The target was DUF1318 domain-containing protein.

Target sequence: MADTIGNLIDKLTIANIRIWTAEDVKRKANATDKEIADACRITNVANCQRNDLIQEIDESLNHMVKTGQPQKLYKQGSTKMYGKDK

Starting minibinder sequence: SEESREERREMVRELEAVIRRLRRQRDFLREAVESGDIDDEEEFKSAMRKIEEWIRILERFIRQ

The two are predicted to dock like this:
């Protein structure tokens, strides 16, 4: 099921925080080689996630513009689908 | 009708909340770039440009 635009933005925020935190580790004077390697692995994964999220947000906004219909926003509010499991 | 106007006001409030989140994220990315701590600043700058584009789209959609 597709995420709302708000959920996608929250995920993007987390990815950006992970990247900045990992970059800060790489610059510490006392960082070990293992700590630097771990931080690089984190940034590689988070950058991929960020690019995927950016594409997904672009697609959602382009859809909203084309249809004139608002995307599901930050949160769906109450449960909308009765007769369906969670 | 009054129901339609209320639905639009709710949509606008929700989109404005999205815009506020985007602005905070843009400011976070700007701070990161200005800190000098980021090896690949272009990736962060590219994300900021996308965020600014998204804000413009949302603001236009709200105001029409």
């Amino acid at each position: 099921m597709a995420d709302t635009i708000g959920n996608l933005i929250d995920k993007l925020t987390i990815a950006n925080i992970r990247i900045w935190t990992a970059e800060d580790v790489k610059r510490k004077a006392n960082a070990t080689d293992k700590e630097i390697a771990d931080a690089c692995r984190i940034t590689n994964v988070a950058n991929c996630q960020r690019n995927d999220l950016i594409q997904e947000i672009d697609e959602s906004l382009n859809h909203m513009v084309k249809t004139g219909q608002p995307q599901k926003l930050y949160k769906q509010g109450s449960t909308k689908m009765y007769g369906k499991d969670k | 009708s009054e129901e339609s106007r209320e639905e639009r006001r709710e949509m606008v409030r929700e989109l404005e909340a999205v815009i506020r989140r985007l602005r905070r994220q843009r400011d976070f990315l700007r701070e990161a770039v200005e800190s000098g701590d980021i090896d690949d600043e272009e990736e962060f700058k590219s994300a900021m440009r996308k965020i600014e584009e998204w804000i413009r789209i949302l603001e236009r959609f709200i105001r029409q």

All structures and outcomes described here were computed predictions, and none was tested by experiment.

## Variant 1: positions 21 and 50

The binder changes Arg21Lys and Lys50Asn were expected to reduce affinity relative to the starting design, the first baseline. Arg21, in helix 1, had formed a salt bridge with target Asp10 and had both packed against and hydrogen-bonded to target Tyr74. Lys50, in helix 2, had rested on target Ile54 and paired with target Asp58. The variant could not be placed reliably. Lysine offers fewer hydrogen bonds than arginine and asparagine lacks a charge, so either change may have been costly.

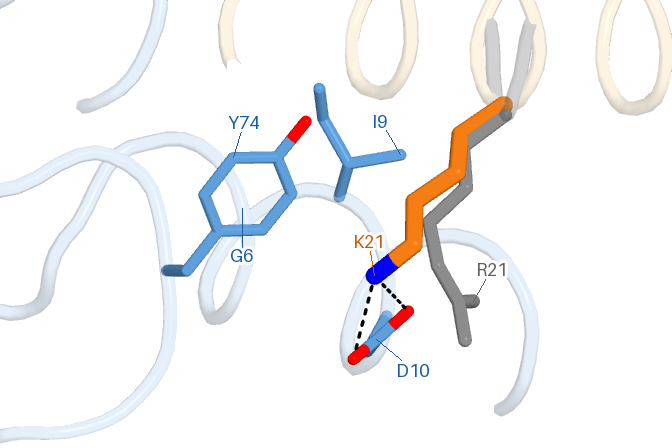
Arg21Lys, with the old side chain in gray, the new one in orange, and target Gly6, Ile9, Asp10 and Tyr74 in blue. Throughout, dashed lines are the polar contacts of just the one model drawn; some don't hold up in repeat predictions, and the text doesn't count them.

## Variant 2: positions 38, 50 and 61

With Ile38Leu, Lys50Asn and Phe61Trp, predicted affinity fell. In the binder's loop, Ile38 had touched target Trp20 and Glu23, while Phe61 in helix 2 had lain against target Met64 and Gly68. No trustworthy binding geometry emerged. Removal of the Lys50 salt bridge was a suspect shared with variant 1, although neither variant isolated it.

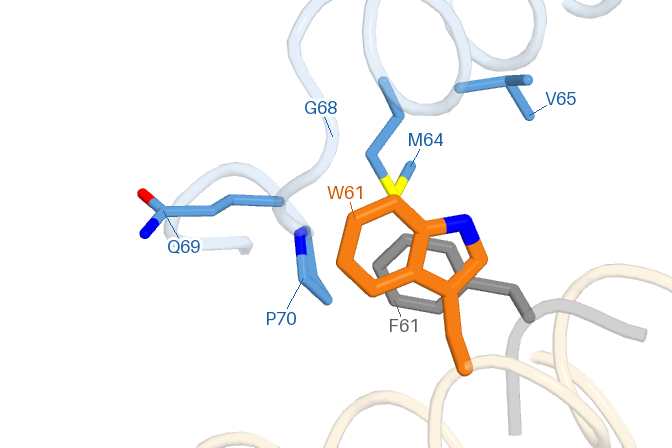
Phe61Trp beside target Met64, Val65, Gly68, Gln69 and Pro70.

## Variant 3: positions 25, 39 and 58

The combination of Gln25Leu, Asp39Asn and Leu58Phe was inferior by the score. Binder Gln25, in helix 1, had hydrogen-bonded to target Thr13 and Asn16, which a leucine side chain cannot do. Loop residue Asp39 had paired with target Lys26 while sitting near the like-charged target Glu23, and Leu58 in helix 2 had contacted target Leu61 and Met64. The new complex was too uncertain to show whether lost polar contacts or added bulk mattered more.

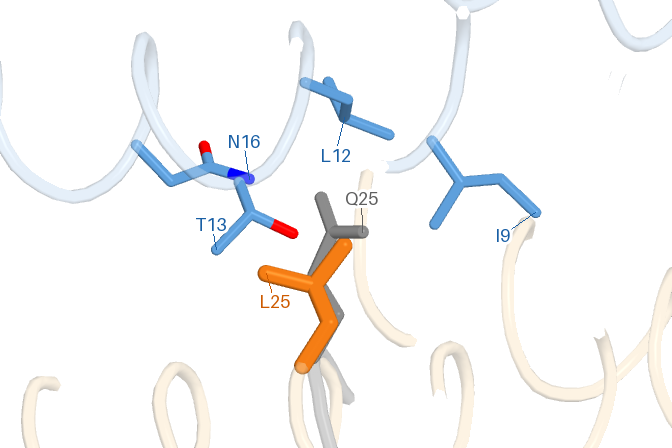
Gln25Leu with target Ile9, Leu12, Thr13 and Asn16.

## Variant 4: positions 28 and 43

Phe28Trp with Glu43Ser left predicted affinity about the same, and neither was kept. In binder helix 1, tryptophan covered target Asn16, Ile17 and Trp20, as phenylalanine had. In helix 2, serine exchanged a salt bridge to target Arg50 for a hydrogen bond, and Leu58 lost contact with target Met64. Both changed positions kept their partners, which may explain the even result.

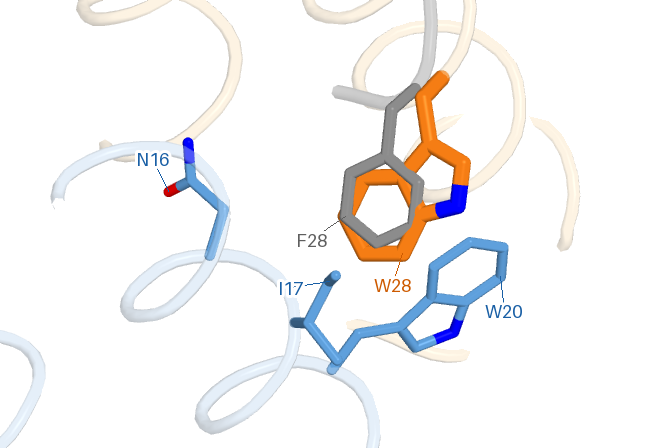
Phe28Trp against target Asn16, Ile17 and Trp20.

## Variant 5: positions 22 and 37

Leu22Ile and Asp37Thr together were computed to be unfavorable. Binder Leu22, in helix 1, had leaned on target Ile9, and loop residue Asp37 had touched target Arg27 close to the negative charge of target Asp24. The variant had no dependable placement. Isoleucine branches near the backbone and suits helices less well than leucine, which might have outweighed any relief of repulsion in the loop.

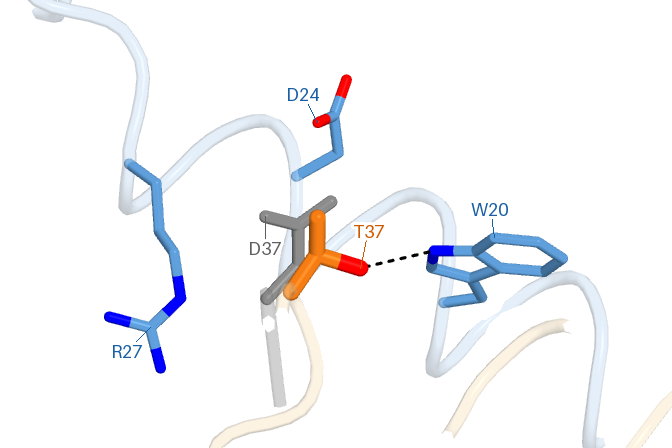
Asp37Thr near target Trp20, Asp24 and Arg27.

## Variant 6: position 28

Predicted affinity fell with Phe28Leu alone. The binder's phenyl ring had spanned target Asn16, Ile17 and Trp20, and with leucine the complex could no longer be modelled with confidence. Since tryptophan had preserved those contacts in variant 4, the likely requirement was a broad, flat aromatic surface, with hydrophobicity alone being insufficient.

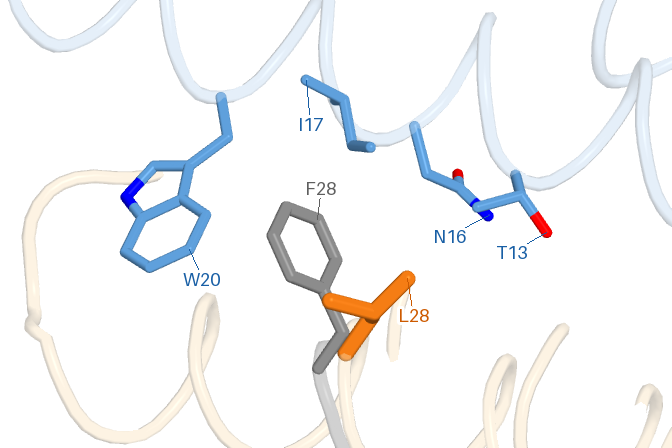
Phe28Leu with target Thr13, Asn16, Ile17 and Trp20.

## Variant 7: positions 11 and 18

Met11Leu and Val18Asp, both in binder helix 1, were expected to enhance affinity, and this variant became the baseline. Leu11 kept methionine's contact with target Pro70. Val18 had only grazed target Ile5 and Ile9, whereas Asp18 settled against Ile9. Elsewhere, binder Leu15 left target Leu73, and Gln25 lost its hydrogen bond to target Asn16. These contacts did not readily explain the gain, and neither change could be credited separately.

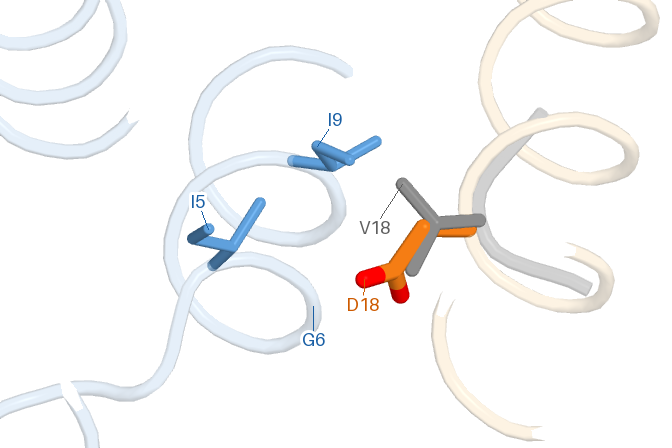
Val18Asp beside target Ile5, Gly6 and Ile9.

## Variant 8: positions 32 and 46

Ala32Arg with Ser46Asn was far inferior to the new baseline by the score. Binder Ala32, in helix 1, had sat against target Trp20, while Ser46 in helix 2 had no consistent partner. Arginine put a long, charged chain in place of a methyl group, and asparagine is generally a poor helix former. Without a reliable model of the complex, however, the cause stayed unresolved.

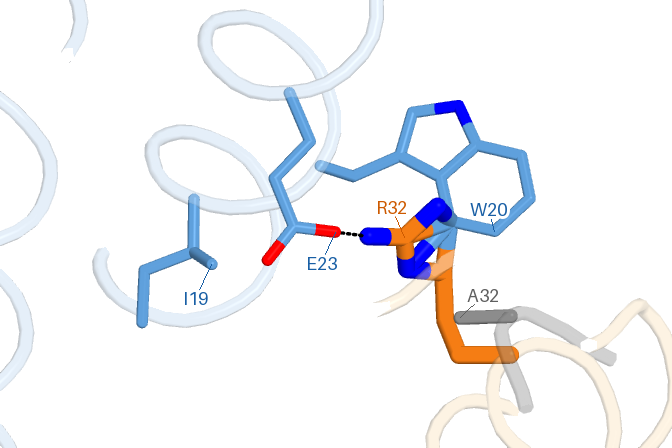
Ala32Arg near target Ile19, Trp20 and Glu23.

## Variant 9: positions 38 and 44

Ile38Met plus Phe44Lys was computed to be strongly unfavorable. In the binder, loop residue Ile38 had been lying against target Trp20, and Phe44 in helix 2 against target Ile19. The variant's position on the target was uncertain. Bringing a charged lysine to this nonpolar patch was a plausible penalty, although the more flexible methionine may also have contributed.

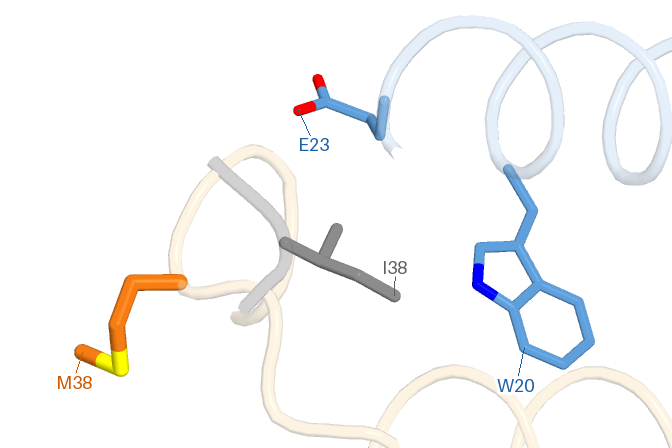
Ile38Met with target Trp20 and Glu23, with the variant superimposed on the earlier design's pose.

## Variant 10: positions 28, 44 and 47

With Phe28Trp, Phe44Trp and Ala47Val, predicted affinity rose sharply, and all three changes entered the baseline. Binder Trp28 retained the contacts with target Asn16, Ile17 and Trp20. Trp44 kept target Ile19 and also reached Asn16 and Trp20, while Val47 in helix 2 pressed against target Arg50, which alanine had scarcely reached.

Binder Gln25 regained its hydrogen bond to target Asn16 and added one to the backbone of target Thr13, although binder Glu31 and Asp37 lost their packing against target Trp20 and Arg27, respectively. Fuller packing from both helices probably underlay the gain, but the share of each change was unknown.

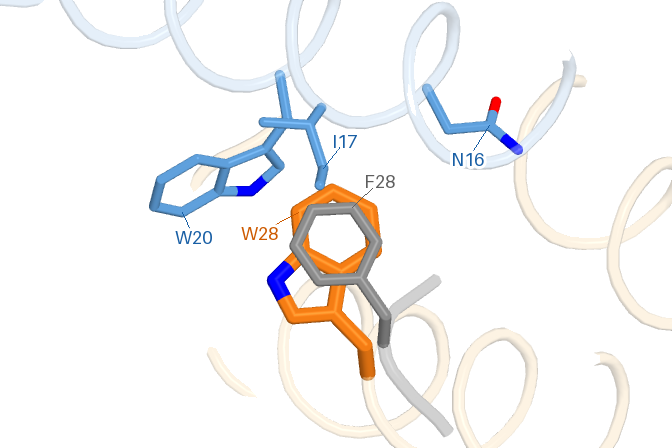
Phe28Trp alongside target Asn16, Ile17 and Trp20.

## Variant 11: position 47

The single change Val47Phe was expected to reduce affinity greatly. Valine had contacted only target Arg50, and phenylalanine added target Leu12, Asn16 and Ile54. At the same time, binder Gln25 lost its packing against target Leu12 and its bond to the backbone of target Thr13. The ring seemingly crowded the region used by Gln25, so that extra contacts came with a poorer fit.

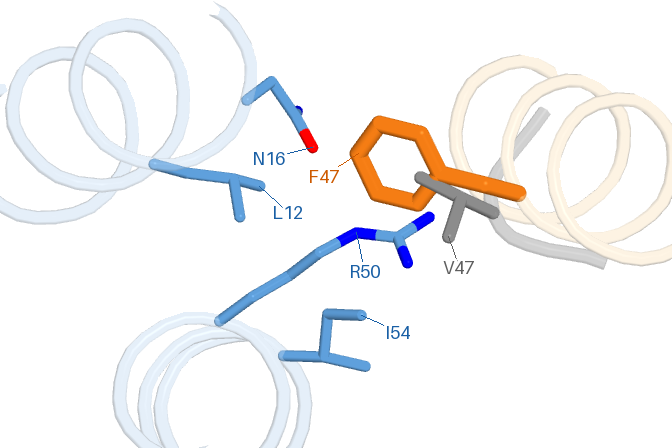
Val47Phe among target Leu12, Asn16, Arg50 and Ile54.

## Variant 12: position 37

Asp37Lys was superior by the score and was carried forward into the baseline. The aspartate in the binder's loop had only brushed target Arg27. Lysine lay against target Trp20 and formed a backbone hydrogen bond with Arg27, while binder Trp44 lost contact with target Asn16. Lysine's long hydrocarbon stem probably suited the indole ring, and a positive charge may have been more welcome near target Asp24, though no salt bridge appeared.

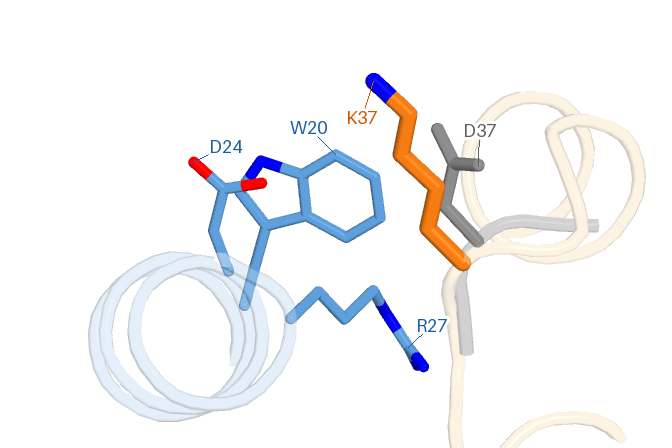
Asp37Lys with target Trp20, Asp24 and Arg27.

## Variant 13: positions 47 and 61

When Val47Tyr and Phe61Tyr were introduced, predicted affinity fell steeply. Binder Tyr61 kept the contacts with target Met64 and Gly68. Tyr47 gave up target Arg50 for Leu12, Asn16 and Ile54, and hydrogen-bonded to Asn16. Binder Trp44 regained target Asn16, but Leu29 lost it, and Gln25 again lost its bond to the target Thr13 backbone. The resemblance to variant 11 suggested crowding by a ring at position 47, without excluding a cost from Tyr61.

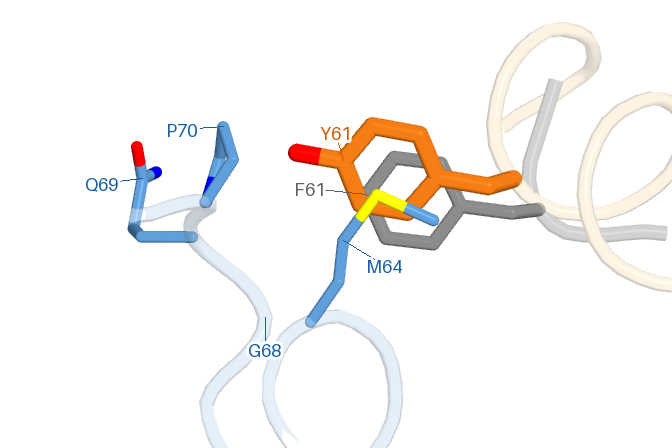
Phe61Tyr beside target Met64, Gly68, Gln69 and Pro70.

## Variant 14: positions 14 and 43

The pair Glu14Arg and Glu43Leu was computed to be highly unfavorable. Position 14, in binder helix 1, had no lasting target contact with either side chain. Leu43 still touched target Arg50 but could not reproduce glutamate's salt bridge. Binder Gln25 also lost its bond to the target Thr13 backbone, and Leu29 parted from target Asn16. Since serine had been tolerated in variant 4, Arg50 may need a polar partner here, although Glu43Leu was not tested alone.

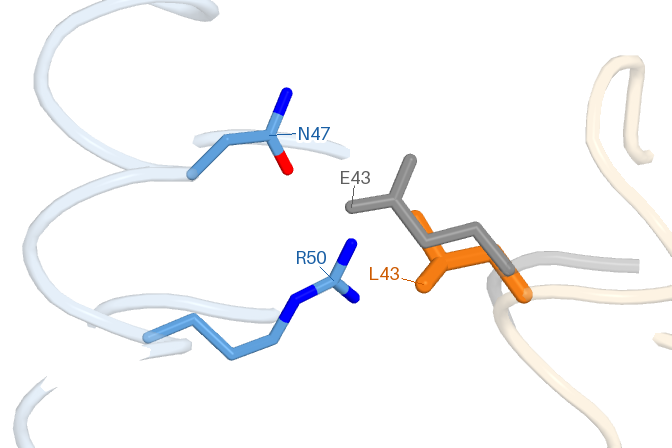
Glu43Leu with target Asn47 and Arg50.

## Variant 15: positions 17 and 32

Ala17Pro with Ala32Arg was about level with the baseline by the score and was not adopted. Binder position 17, in helix 1, made no persistent target contact before or after, and Arg32 kept alanine's contact with target Trp20. Binder Trp44 gained packing against target Asn16 and Glu23 and a hydrogen bond to the latter, while Leu29 lost target Asn16 and Lys37 lost target Trp20. These shifts may have cancelled. Arginine could apparently be accommodated in this setting, so its size alone did not explain variant 8.

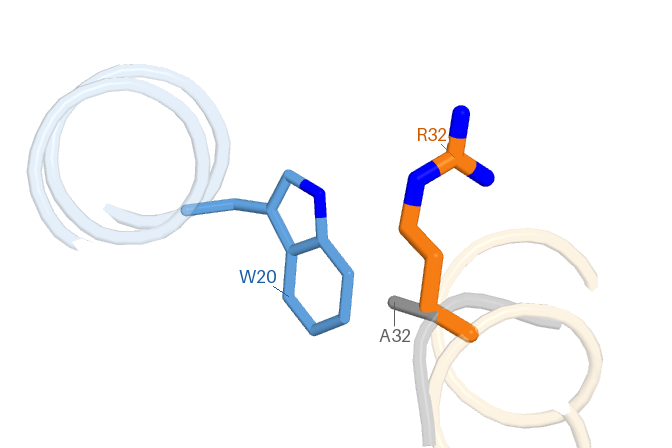
Ala32Arg next to target Trp20.

## Variant 16: position 14

Glu14Asp was computed to be roughly neutral, and the baseline stood. The binder's glutamate had lacked a stable partner, whereas the shorter aspartate formed a salt bridge with target Lys72. Such a pair may bring little when water competes for both charges and a flexible lysine must be held still.

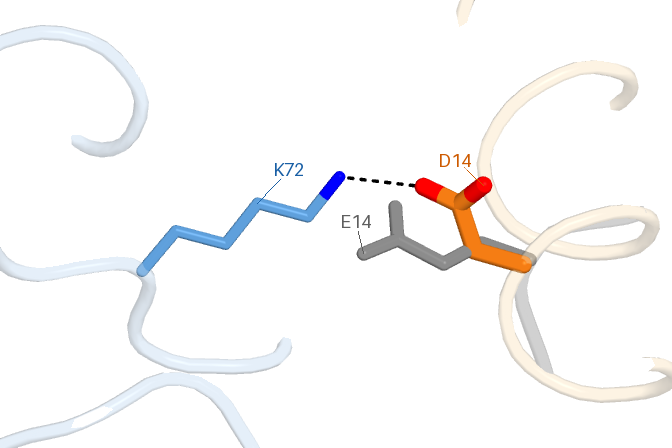
Glu14Asp with target Lys72.

## Variant 17: positions 37, 43 and 50

Together, Lys37Leu, Glu43Ile and Lys50Gln were expected to reduce affinity severely. Binder Lys37 had engaged target Trp20 and Arg27, while Glu43 and Lys50 had formed salt bridges with target Arg50 and Asp58, respectively. No credible arrangement of the complex was found. Removing the charges for both bridges was a reasonable explanation, consistent with variants 1, 2 and 14, but the effects could not be separated.

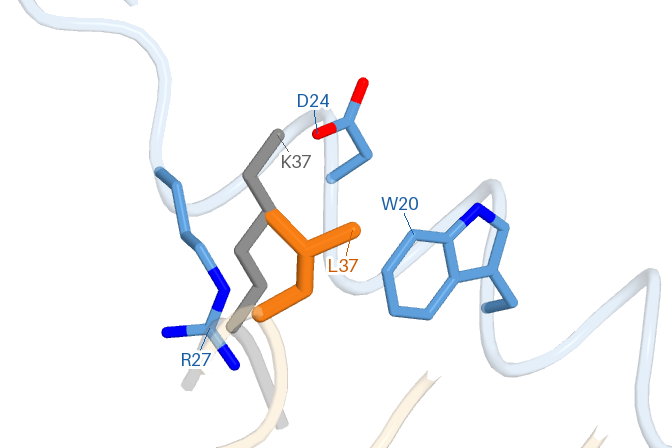
Lys37Leu with target Trp20, Asp24 and Arg27, with the variant overlaid on the earlier design's pose.

## The resulting design

Variant 12 was the best overall and was far superior to the starting design by the score. It carried Met11Leu, Val18Asp, Phe28Trp, Asp37Lys, Phe44Trp and Ala47Val, and its interface was predicted with confidence.

Final minibinder sequence: SEESREERRELVRELEADIRRLRRQRDWLREAVESGKIDDEEEWKSVMRKIEEWIRILERFIRQ

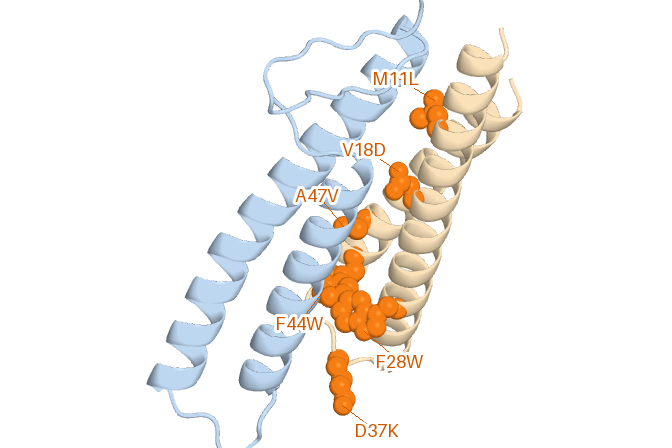
The whole final complex, with the target in pale blue, the binder in pale orange and the side chains that differ from the start as orange spheres.

## What the target wanted

The predictions favored surrounding target Trp20 and its helical neighbors with aromatic rings at binder positions 28 and 44, both tryptophan in the best design, supported by Ala32, Ile38 and a lysine at 37. At binder position 47 they favored a compact side chain such as valine, which apparently left Gln25 room to hydrogen-bond to target Thr13 and Asn16.

Farther along, binder Trp54, which was never varied, contacted target Leu12, Ile54, Ile57 and Leu61 and hydrogen-bonded to target Asp58, while binder Leu22, Leu58 and Phe61 extended the nonpolar face. The favored design also kept complementary charges, with binder Arg21, Glu43 and Lys50 facing target Asp10, Arg50 and Asp58, respectively.

The predictions argued most directly against leucine at binder position 28 and a bulky ring at 47. Less certainly, because these changes came in combinations, they disfavored lysine at 44, a nonpolar residue at 43 and loss of the positive charge at 50.